Nanobody variants against an ester cyclase

The target is an ester cyclase from Actinomycetota: MNSKGCFTAPSRTPERNSRPPHPLMAVASPKPNASNAEWVRWAFEMLNRHDVSALRPFWSDETVERFPDRTCRGPDEIAQYFEDAFAAMPDFHMEVLAIAEQGEDVLVHWRLTGTHDGPLLGIEPTHKSLAIDGMDHFVVRDGKVVSNFVVFDQMQYARQLA

The starting binder is a nanobody (VHH): EVQLVESGGGLVKPGGSLRLSCAASGFTLDNYIMAWFRQAPGKEREFVSAILLLGLTEYADSVKGRFTISRDNAKNSLYLQMNSLRAEDTAVYYCARGGAFRRHSDPDGYRYWGQGTLVTVSS

Co-folded model of the target and the binder:
Amino acid sequence: MNSKGCFTAPSRTPERNSRPPHPLMAVASPKPNASNAEWVRWAFEMLNRHDVSALRPFWSDETVERFPDRTCRGPDEIAQYFEDAFAAMPDFHMEVLAIAEQGEDVLVHWRLTGTHDGPLLGIEPTHKSLAIDGMDHFVVRDGKVVSNFVVFDQMQYARQLA
Amino acid sequence: EVQLVESGGGLVKPGGSLRLSCAASGFTLDNYIMAWFRQAPGKEREFVSAILLLGLTEYADSVKGRFTISRDNAKNSLYLQMNSLRAEDTAVYYCARGGAFRRHSDPDGYRYWGQGTLVTVSS
């Protein structure tokens, strides 16, 4: 709790099934001639708005994302993976620390922060703050994600929740 | 590719014991949430036990004190020691590997399953 509570503390109810889309705001995608890195940075912005639907045009039925805990194929599986992550951490946020592009390859070093407020690694919500680093290796071709190989250490989560 | 192969099932009398094994290949078992589920005829698949990252174990209430989950990292294998078996423990037992974002007891959080091994507890 972030207050000493000399007055009735506000109710803290986890946001379950009450998370409508964010209020309408202009969602500006990169221009058609933007670099793959610019498109990837924009994708991280959409994840930080929890707006997975904006990313669906980026994924074809043949897109493969390899996360440490599972491989997701196609837009529906990828979207569900992120929706589950948002449920585990309603304040899910990924800061891009470095991004590099060579041809069709885009490499991203990111830092994820969040609060453990939903199911994570089978552990009951601890309400602890989390911060982990990770890396993505995207292959982007013709404006679509062909593949993304994601590296992070699940044990970093586990140790912070212990 | 991820594979899970269960073994050790069989016919046992009430009060008896069995040890189930699950051989894992294509991944290092101790880096993942691993679980046992079971499915009796005509019933939904139900949670039995899980071993989480850092070694924390969880059990369904119906098996606490009777069943013990463990793993052997050198053999990349998961085990379920089942003692004091009862007729209601009769089921096909499944080994599963879980993901990060669902409760350990939720079968929808498990994308990788073995083919199962039958345990029959009968007089």
């Amino acid at each position: 709790m972030n207050s000493k509570g000399c007055f009735t503390a506000p109710s803290r109810t986890p946001e379950r099934n009450s998370r409508p889309p964010h209020p309408l705001m202009a969602v500006a995608s990169p221009k058609p001639n933007a670099s793959n890195a610019e498109w990837v940075r924009w994708a991280f912005e959409m994840l930080n708005r929890h707006d997975v639907s904006a990313l669906r045009p980026f994924w074809s039925d043949e897109t493969v994302e390899r996360f440490p805990d599972r491989t997701c194929r196609g837009p529906d599986e990828i979207a569900q993976y992120f929706e589950d992550a948002f449920a585990a951490m309603p304040d899910f946020h990924m800061e891009v620390l470095a991004i590099a592009e060579q041809g069709e390859d885009v490499l991203v070093h990111w830092r994820l922060t969040g609060t453990h407020d939903g199911p994570l690694l089978g552990i009951e919500p601890t309400h602890k703050s989390l911060a982990i680093d990770g890396m993505d290796h995207f292959v982007v071709r013709d404006g679509k994600v062909v593949s993304n190989f994601v590296v992070f250490d699940q044990m970093q989560y586990a140790r912070q929740l212990a | 590719e991820v594979q899970l192969v269960e073994s050790g099932g069989g016919l046992v009398k009430p009060g008896g014991s069995l040890r189930l094994s699950c051989a894992a290949s294509g991944f290092t078992l101790d880096n993942y949430i691993m679980a046992w589920f079971r499915q009796a005829p005509g019933k939904e698949r139900e949670f039995v036990s899980a071993i989480l990252l850092l070694g924390l174990t969880e059990y369904a209430d119906s098996v606490k004190g009777r069943f013990t989950i463990s793993r052997d990292n050198a053999k990349n294998s998961l085990y379920l020691q089942m003692n004091s078996l009862r007729a209601e423990d009769t089921a096909v037992y499944y080994c599963a590997r879980g993901g990060a974002f669902r409760r350990h007891s939720d079968p929808d959080g498990y994308r990788y399953w073995g083919q199962g091994t039958l345990v029959t507890v009968s007089s």

The site centres on a target loop running from Pro119 to Glu124, with Leu121 in its middle. Around it lie a second loop bearing Pro68 and Asp69, the strand residue Arg70, and two helical patches, one with Tyr81, Asp84 and Ala85, the other with Gln154, Met155 and Ala158. All three of the nanobody's binding loops, CDR1 to CDR3, reach this surface. Residues are numbered sequentially along each chain, not by an antibody scheme.

All structures and binding effects here are model predictions, and experiments might show otherwise. Each mutant is built on and compared with the current lead, initially the starting design.

The first mutant has proline in place of Asn31, a CDR1 residue whose backbone hydrogen-bonds to target Gln154. It comes out far behind in the prediction. No reliable bound arrangement emerges, so there are no contacts to explain the loss.

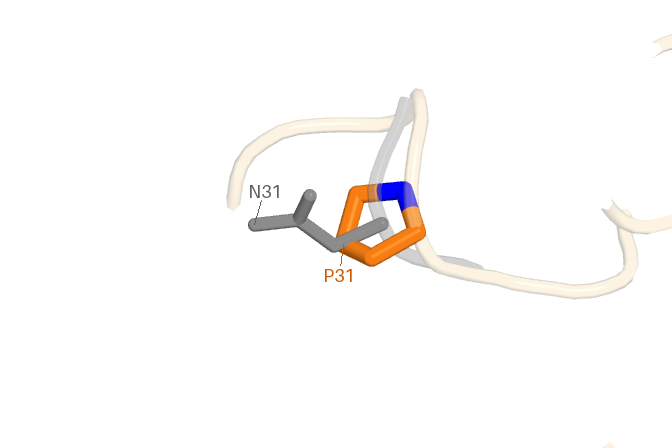
Proline in place of binder Asn31, with the old side chain gray and the new one orange; target residues, blue in close-ups, are too distant to appear here. The close-ups each come from a single predicted structure, whose polar contacts are dashed; the discussion ignores those that don't recur across predictions.

In CDR3, alanine goes in place of His104, which hydrogen-bonds to the backbone of target Gly122. This mutant comes out ahead and becomes the current lead. Alanine only grazes Gly122, which suggests that the hydrogen bond is worth less than the cost of accommodating the histidine ring.

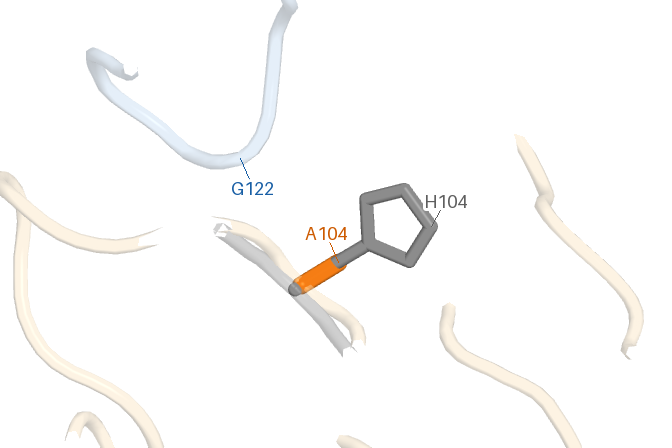
Alanine in place of binder His104, beside target Gly122.

Proline in place of Asn31 is now tried on this lead, where the asparagine still bonds through its backbone to target Gln154. The prediction puts the mutant behind. Proline keeps that bond, so the contacts leave the result unexplained.

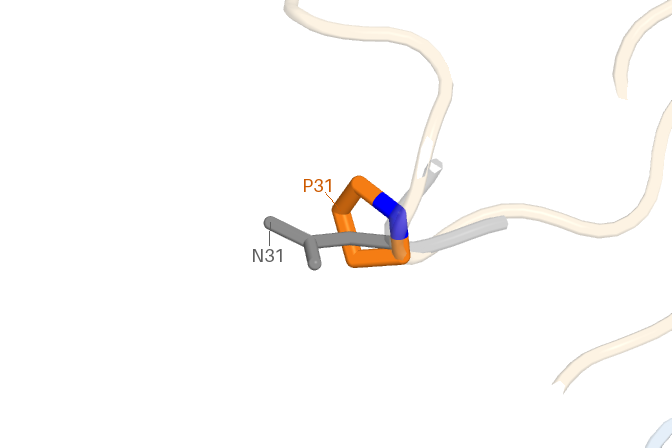
Proline in place of binder Asn31, with no target residue near enough to draw.

The next mutation puts arginine in place of Gly98, a CDR3 residue in faint contact with target Asp69. It comes out far behind, and the model cannot place the binder with confidence. The loop probably needs either glycine's small size or its unusual backbone freedom here.

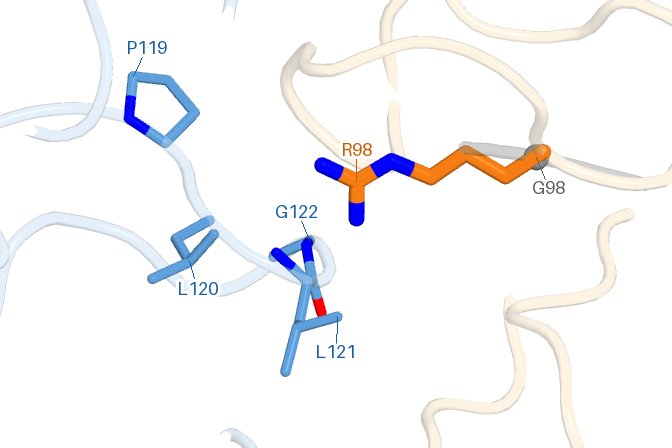
Arginine in place of binder Gly98, laid onto the lead's pose near target Pro119, Leu120, Leu121 and Gly122.

Back in CDR1, proline goes in place of Ile33, which rests against target Leu121. The mutant comes out ahead and is carried forward. Proline retains the Leu121 contact. Elsewhere, binder Leu52 and Leu56 gain contact with target Ile123, and binder Arg102 with target Asp84, while binder Leu54 leaves target Arg159. A compact, rigid residue may let the neighbouring CDR2 settle closer to the central target loop.

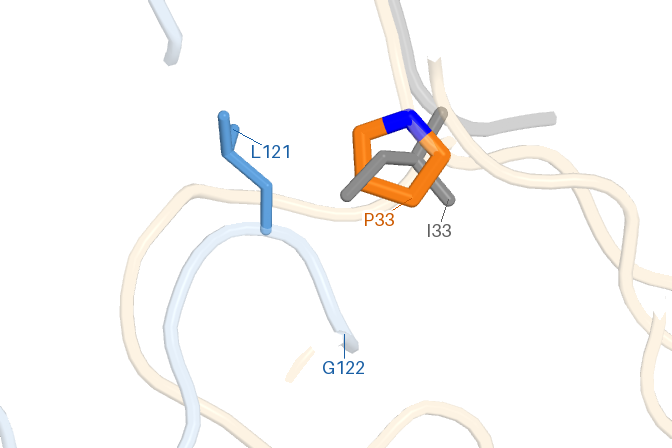
Proline in place of binder Ile33, with target Leu121 and Gly122.

Two mutations now come together: tyrosine in place of Leu52 in CDR2, and leucine in place of Ala100 in CDR3. Leu52 lies against target Gly122 and Ile123, while the backbone of Ala100 hydrogen-bonds to target Asp69 and to the backbone of Leu121. The pair falls behind in the prediction. Tyrosine touches target Leu121 and Gly122 and bonds to the latter's backbone. Leucine keeps the backbone bonds and reaches target Phe152, Gln154 and Tyr157. However, binder positions 52 and 56 both lose target Ile123. That loss may outweigh the added contacts, though this mutant cannot separate the two mutations.

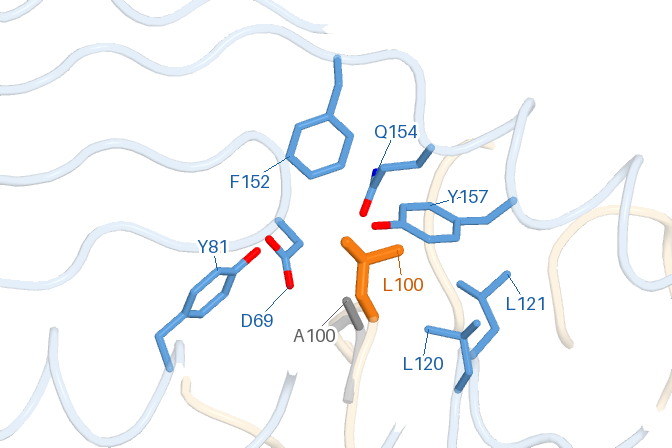
Leucine in place of binder Ala100, among target residues including Asp69, Leu121, Phe152, Gln154 and Tyr157.

Consider histidine in place of Arg103, a CDR3 residue that lies along target Pro119 and forms a salt bridge with target Glu124. This mutant lands far behind the current lead. Histidine still touches Pro119 and hydrogen-bonds to Glu124, but it is shorter and mostly uncharged at neutral pH. The missing salt bridge is the likely cost.

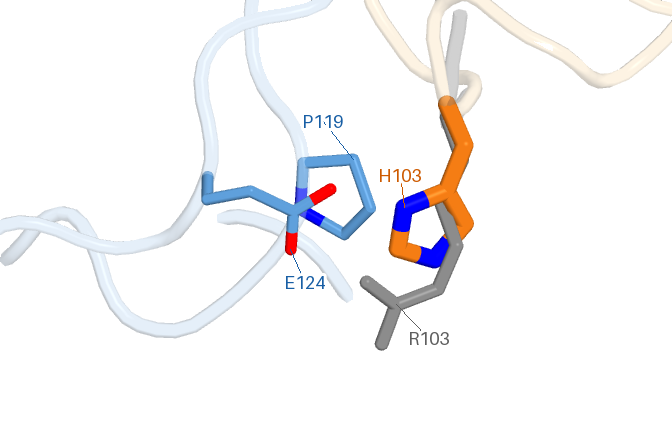
Histidine in place of binder Arg103, with target Pro119 and Glu124.

One position earlier, glycine goes in place of Arg102, which both presses against target Asp84 and forms a salt bridge with it. The prediction places this mutant ahead, making it the current lead. Glycine gives up Asp84 and merely brushes target Pro119 and Gly122. The contacts do not explain the gain, although a more flexible backbone might seat the neighbouring residues better. Adjacent salt bridges can evidently differ greatly in predicted value.

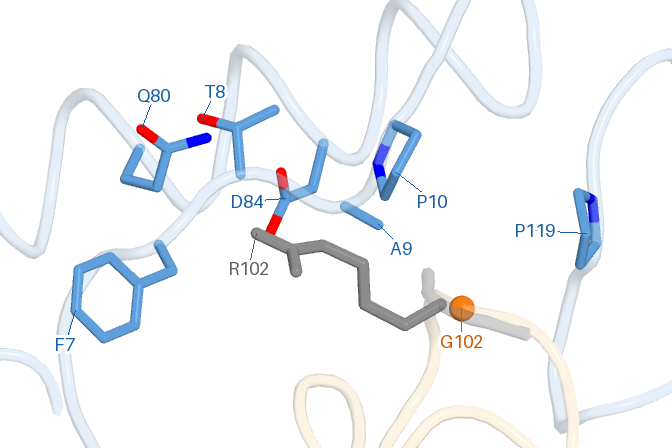
Glycine in place of binder Arg102, with nearby target residues including Gln80, Asp84 and Pro119.

In CDR2, glycine goes in place of Leu54, which in this lead touches target Met155, Ala158 and Arg159. The mutant comes out behind. Glycine makes no lasting contact, so the loss probably reflects the removal of nonpolar packing against the helix.

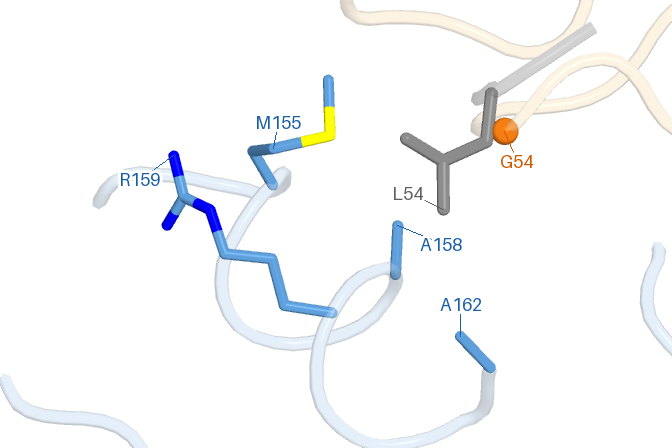
Glycine in place of binder Leu54, facing target Met155, Ala158, Arg159 and Ala162.

Next comes proline in place of Phe101, the CDR3 residue whose ring sits among target Tyr81, Asp84, Ala85, Ala88 and Leu120. It falls far behind in the prediction, with no dependable model of the complex. Proline presumably cannot fill the space occupied by the aromatic ring, and it may also distort the loop.

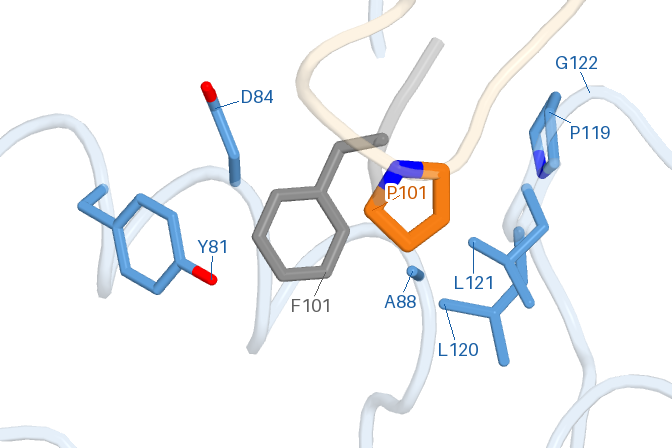
Proline in place of binder Phe101, laid onto the lead's pose near target Tyr81, Asp84, Ala88 and Leu120.

Another double mutant combines proline in place of Asn31 with valine in place of Leu53. Asn31 has its backbone bond to target Gln154, and Leu53, in CDR2, touches target Leu121, Gln154, Met155 and Ala158. Together they come out ahead, and both enter the current lead. Pro31 now nestles against Leu121, Gln154 and Met155, while Val53 keeps the leucine's partners except Gln154. Binder Leu54 shifts from target Met155 and Ala158 to Leu161 and Ala162, and binder Arg103 loses some packing against target Glu124.

Recall that Pro31 alone falls behind on two earlier leads. The smaller valine may make room for it, but valine is never tested alone and the lead has also changed at positions 33 and 102. The worth of a mutation appears to depend on its surroundings.

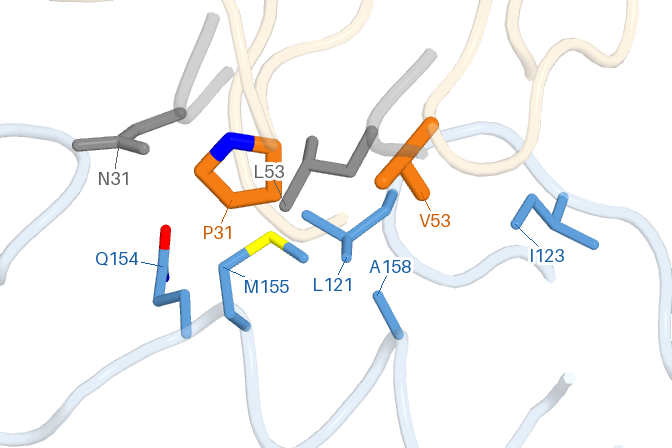
Proline in place of binder Asn31 and valine in place of binder Leu53, with target Leu121, Ile123, Gln154, Met155 and Ala158.

Returning to CDR3, valine goes in place of Phe101, still seated between the target's Tyr81 helix and Leu120. This mutant comes out far behind and yields no trustworthy bound structure. Valine is nonpolar and lacks proline's backbone constraint, so the two results together suggest a need for phenylalanine's size or aromatic shape.

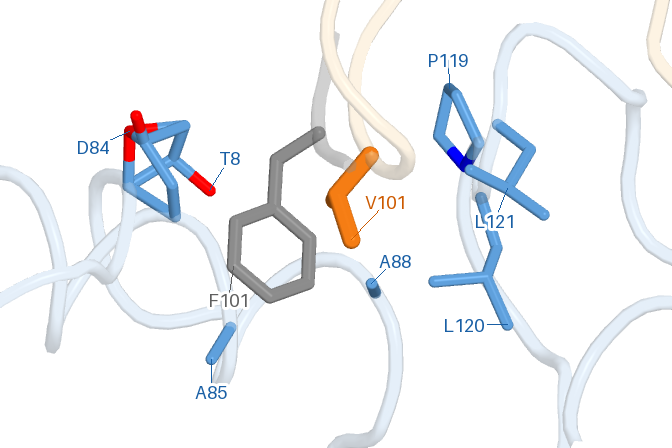
Valine in place of binder Phe101, laid onto the lead's pose near target Asp84, Ala85, Ala88 and Leu120.

Also in CDR3, aspartate in place of Arg97 is paired with threonine in place of Gly99. Arg97 hydrogen-bonds to the backbone of target Asp69, and Gly99 lightly touches target Asp69 and Leu121. The prediction leaves the pair far behind. Asp97 has no stable target contact, while Thr99 presses on Asp69. Binder Tyr32 gains contact with target Leu121 and Gln154, and binder Leu54 loses target Leu161. The lost hydrogen bond, a new negative charge near Asp69 and crowding at position 99 are all plausible causes that cannot be separated here.

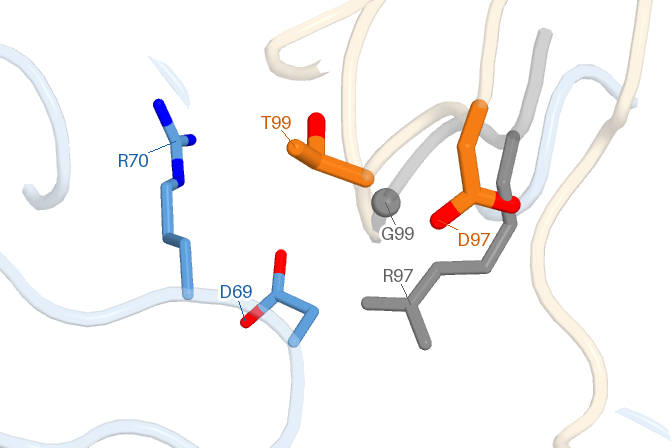
Aspartate in place of binder Arg97 and threonine in place of binder Gly99, with target Asp69 and Arg70.

Leucine in place of Ala100 now appears alone, at the position whose backbone bonds to target Asp69 and Leu121. It comes out about level with the current lead, which keeps alanine. The bonds persist, leucine adds packing against target Leu120, Leu121, Phe152 and Tyr157, and binder Tyr32 gains packing and a hydrogen bond with target Gln154. The backbone therefore seems to matter more than the extra contacts. This also points to Tyr52 as the liability in the earlier pair, although the background differs.

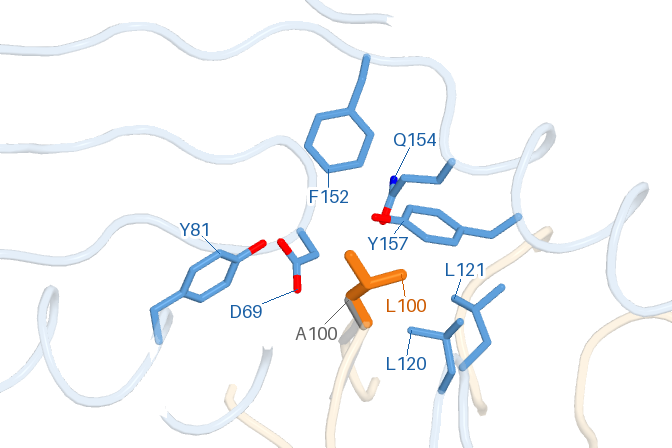
Leucine in place of binder Ala100, surrounded by target residues including Asp69, Leu120, Leu121, Phe152 and Tyr157.

Histidine in place of Pro31 is combined with tyrosine in place of Arg111. Pro31 touches target Leu121, Gln154 and Met155, while Arg111, in CDR3, lies against target Arg70 despite their shared positive charge. The mutant comes out behind. Tyrosine removes the charge conflict and hydrogen-bonds to Arg70, but histidine retains only Met155. Binder Leu54 regains target Ala158, and binder Leu56 loses target Ile123. Poorer packing at position 31 could be responsible, but neither mutation is isolated.

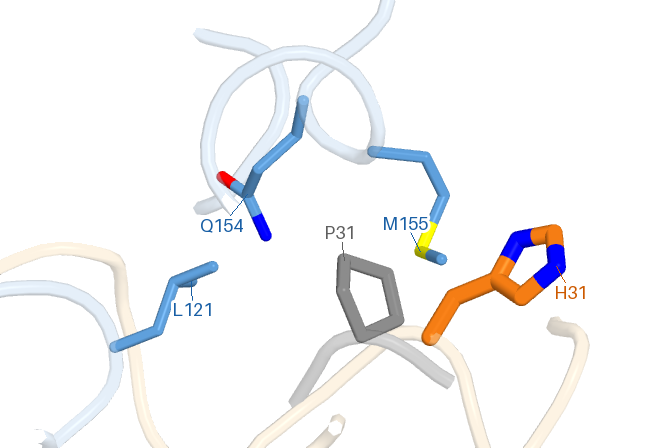
Histidine in place of binder Pro31, with target Leu121, Gln154 and Met155.

The best design of the series carries Pro31, Pro33, Val53, Gly102 and Ala104. It comes out far ahead of the start in the prediction, with a confidently modelled interface.

Its sequence is: EVQLVESGGGLVKPGGSLRLSCAASGFTLDPYPMAWFRQAPGKEREFVSAILVLGLTEYADSVKGRFTISRDNAKNSLYLQMNSLRAEDTAVYYCARGGAFGRASDPDGYRYWGQGTLVTVSS

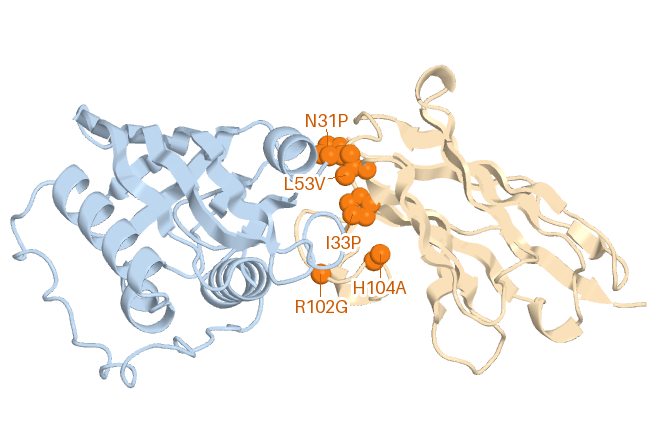
The whole final complex, with the target pale blue, the binder pale orange and side chains that differ from the start as orange spheres.

Against this target, the predictions favor a nonpolar surface across CDR1 and CDR2. Compact Pro31, Pro33 and Val53 gather around target Leu121, with Pro31 favored only in a background that includes Val53. Binder Leu52 and Leu56 cover target Ile123, and Leu54 reaches target Leu161 and Ala162. In CDR3, they favor a large aromatic residue at 101 against the target's Tyr81 helix, a long positive side chain at 103 for target Glu124, and backbone hydrogen bonds at 100, where alanine suffices. Arg97 and Gly99 are best retained together beside target Asp69, and small residues suit binder positions 98, 102 and 104.

The predictions disfavor shrinking binder Phe101, removing the charge of Arg103, stripping the side chain from Leu54 or putting a bulky residue at Gly98. They also caution against judging a mutant by added contacts alone, since several gain contacts without coming out ahead.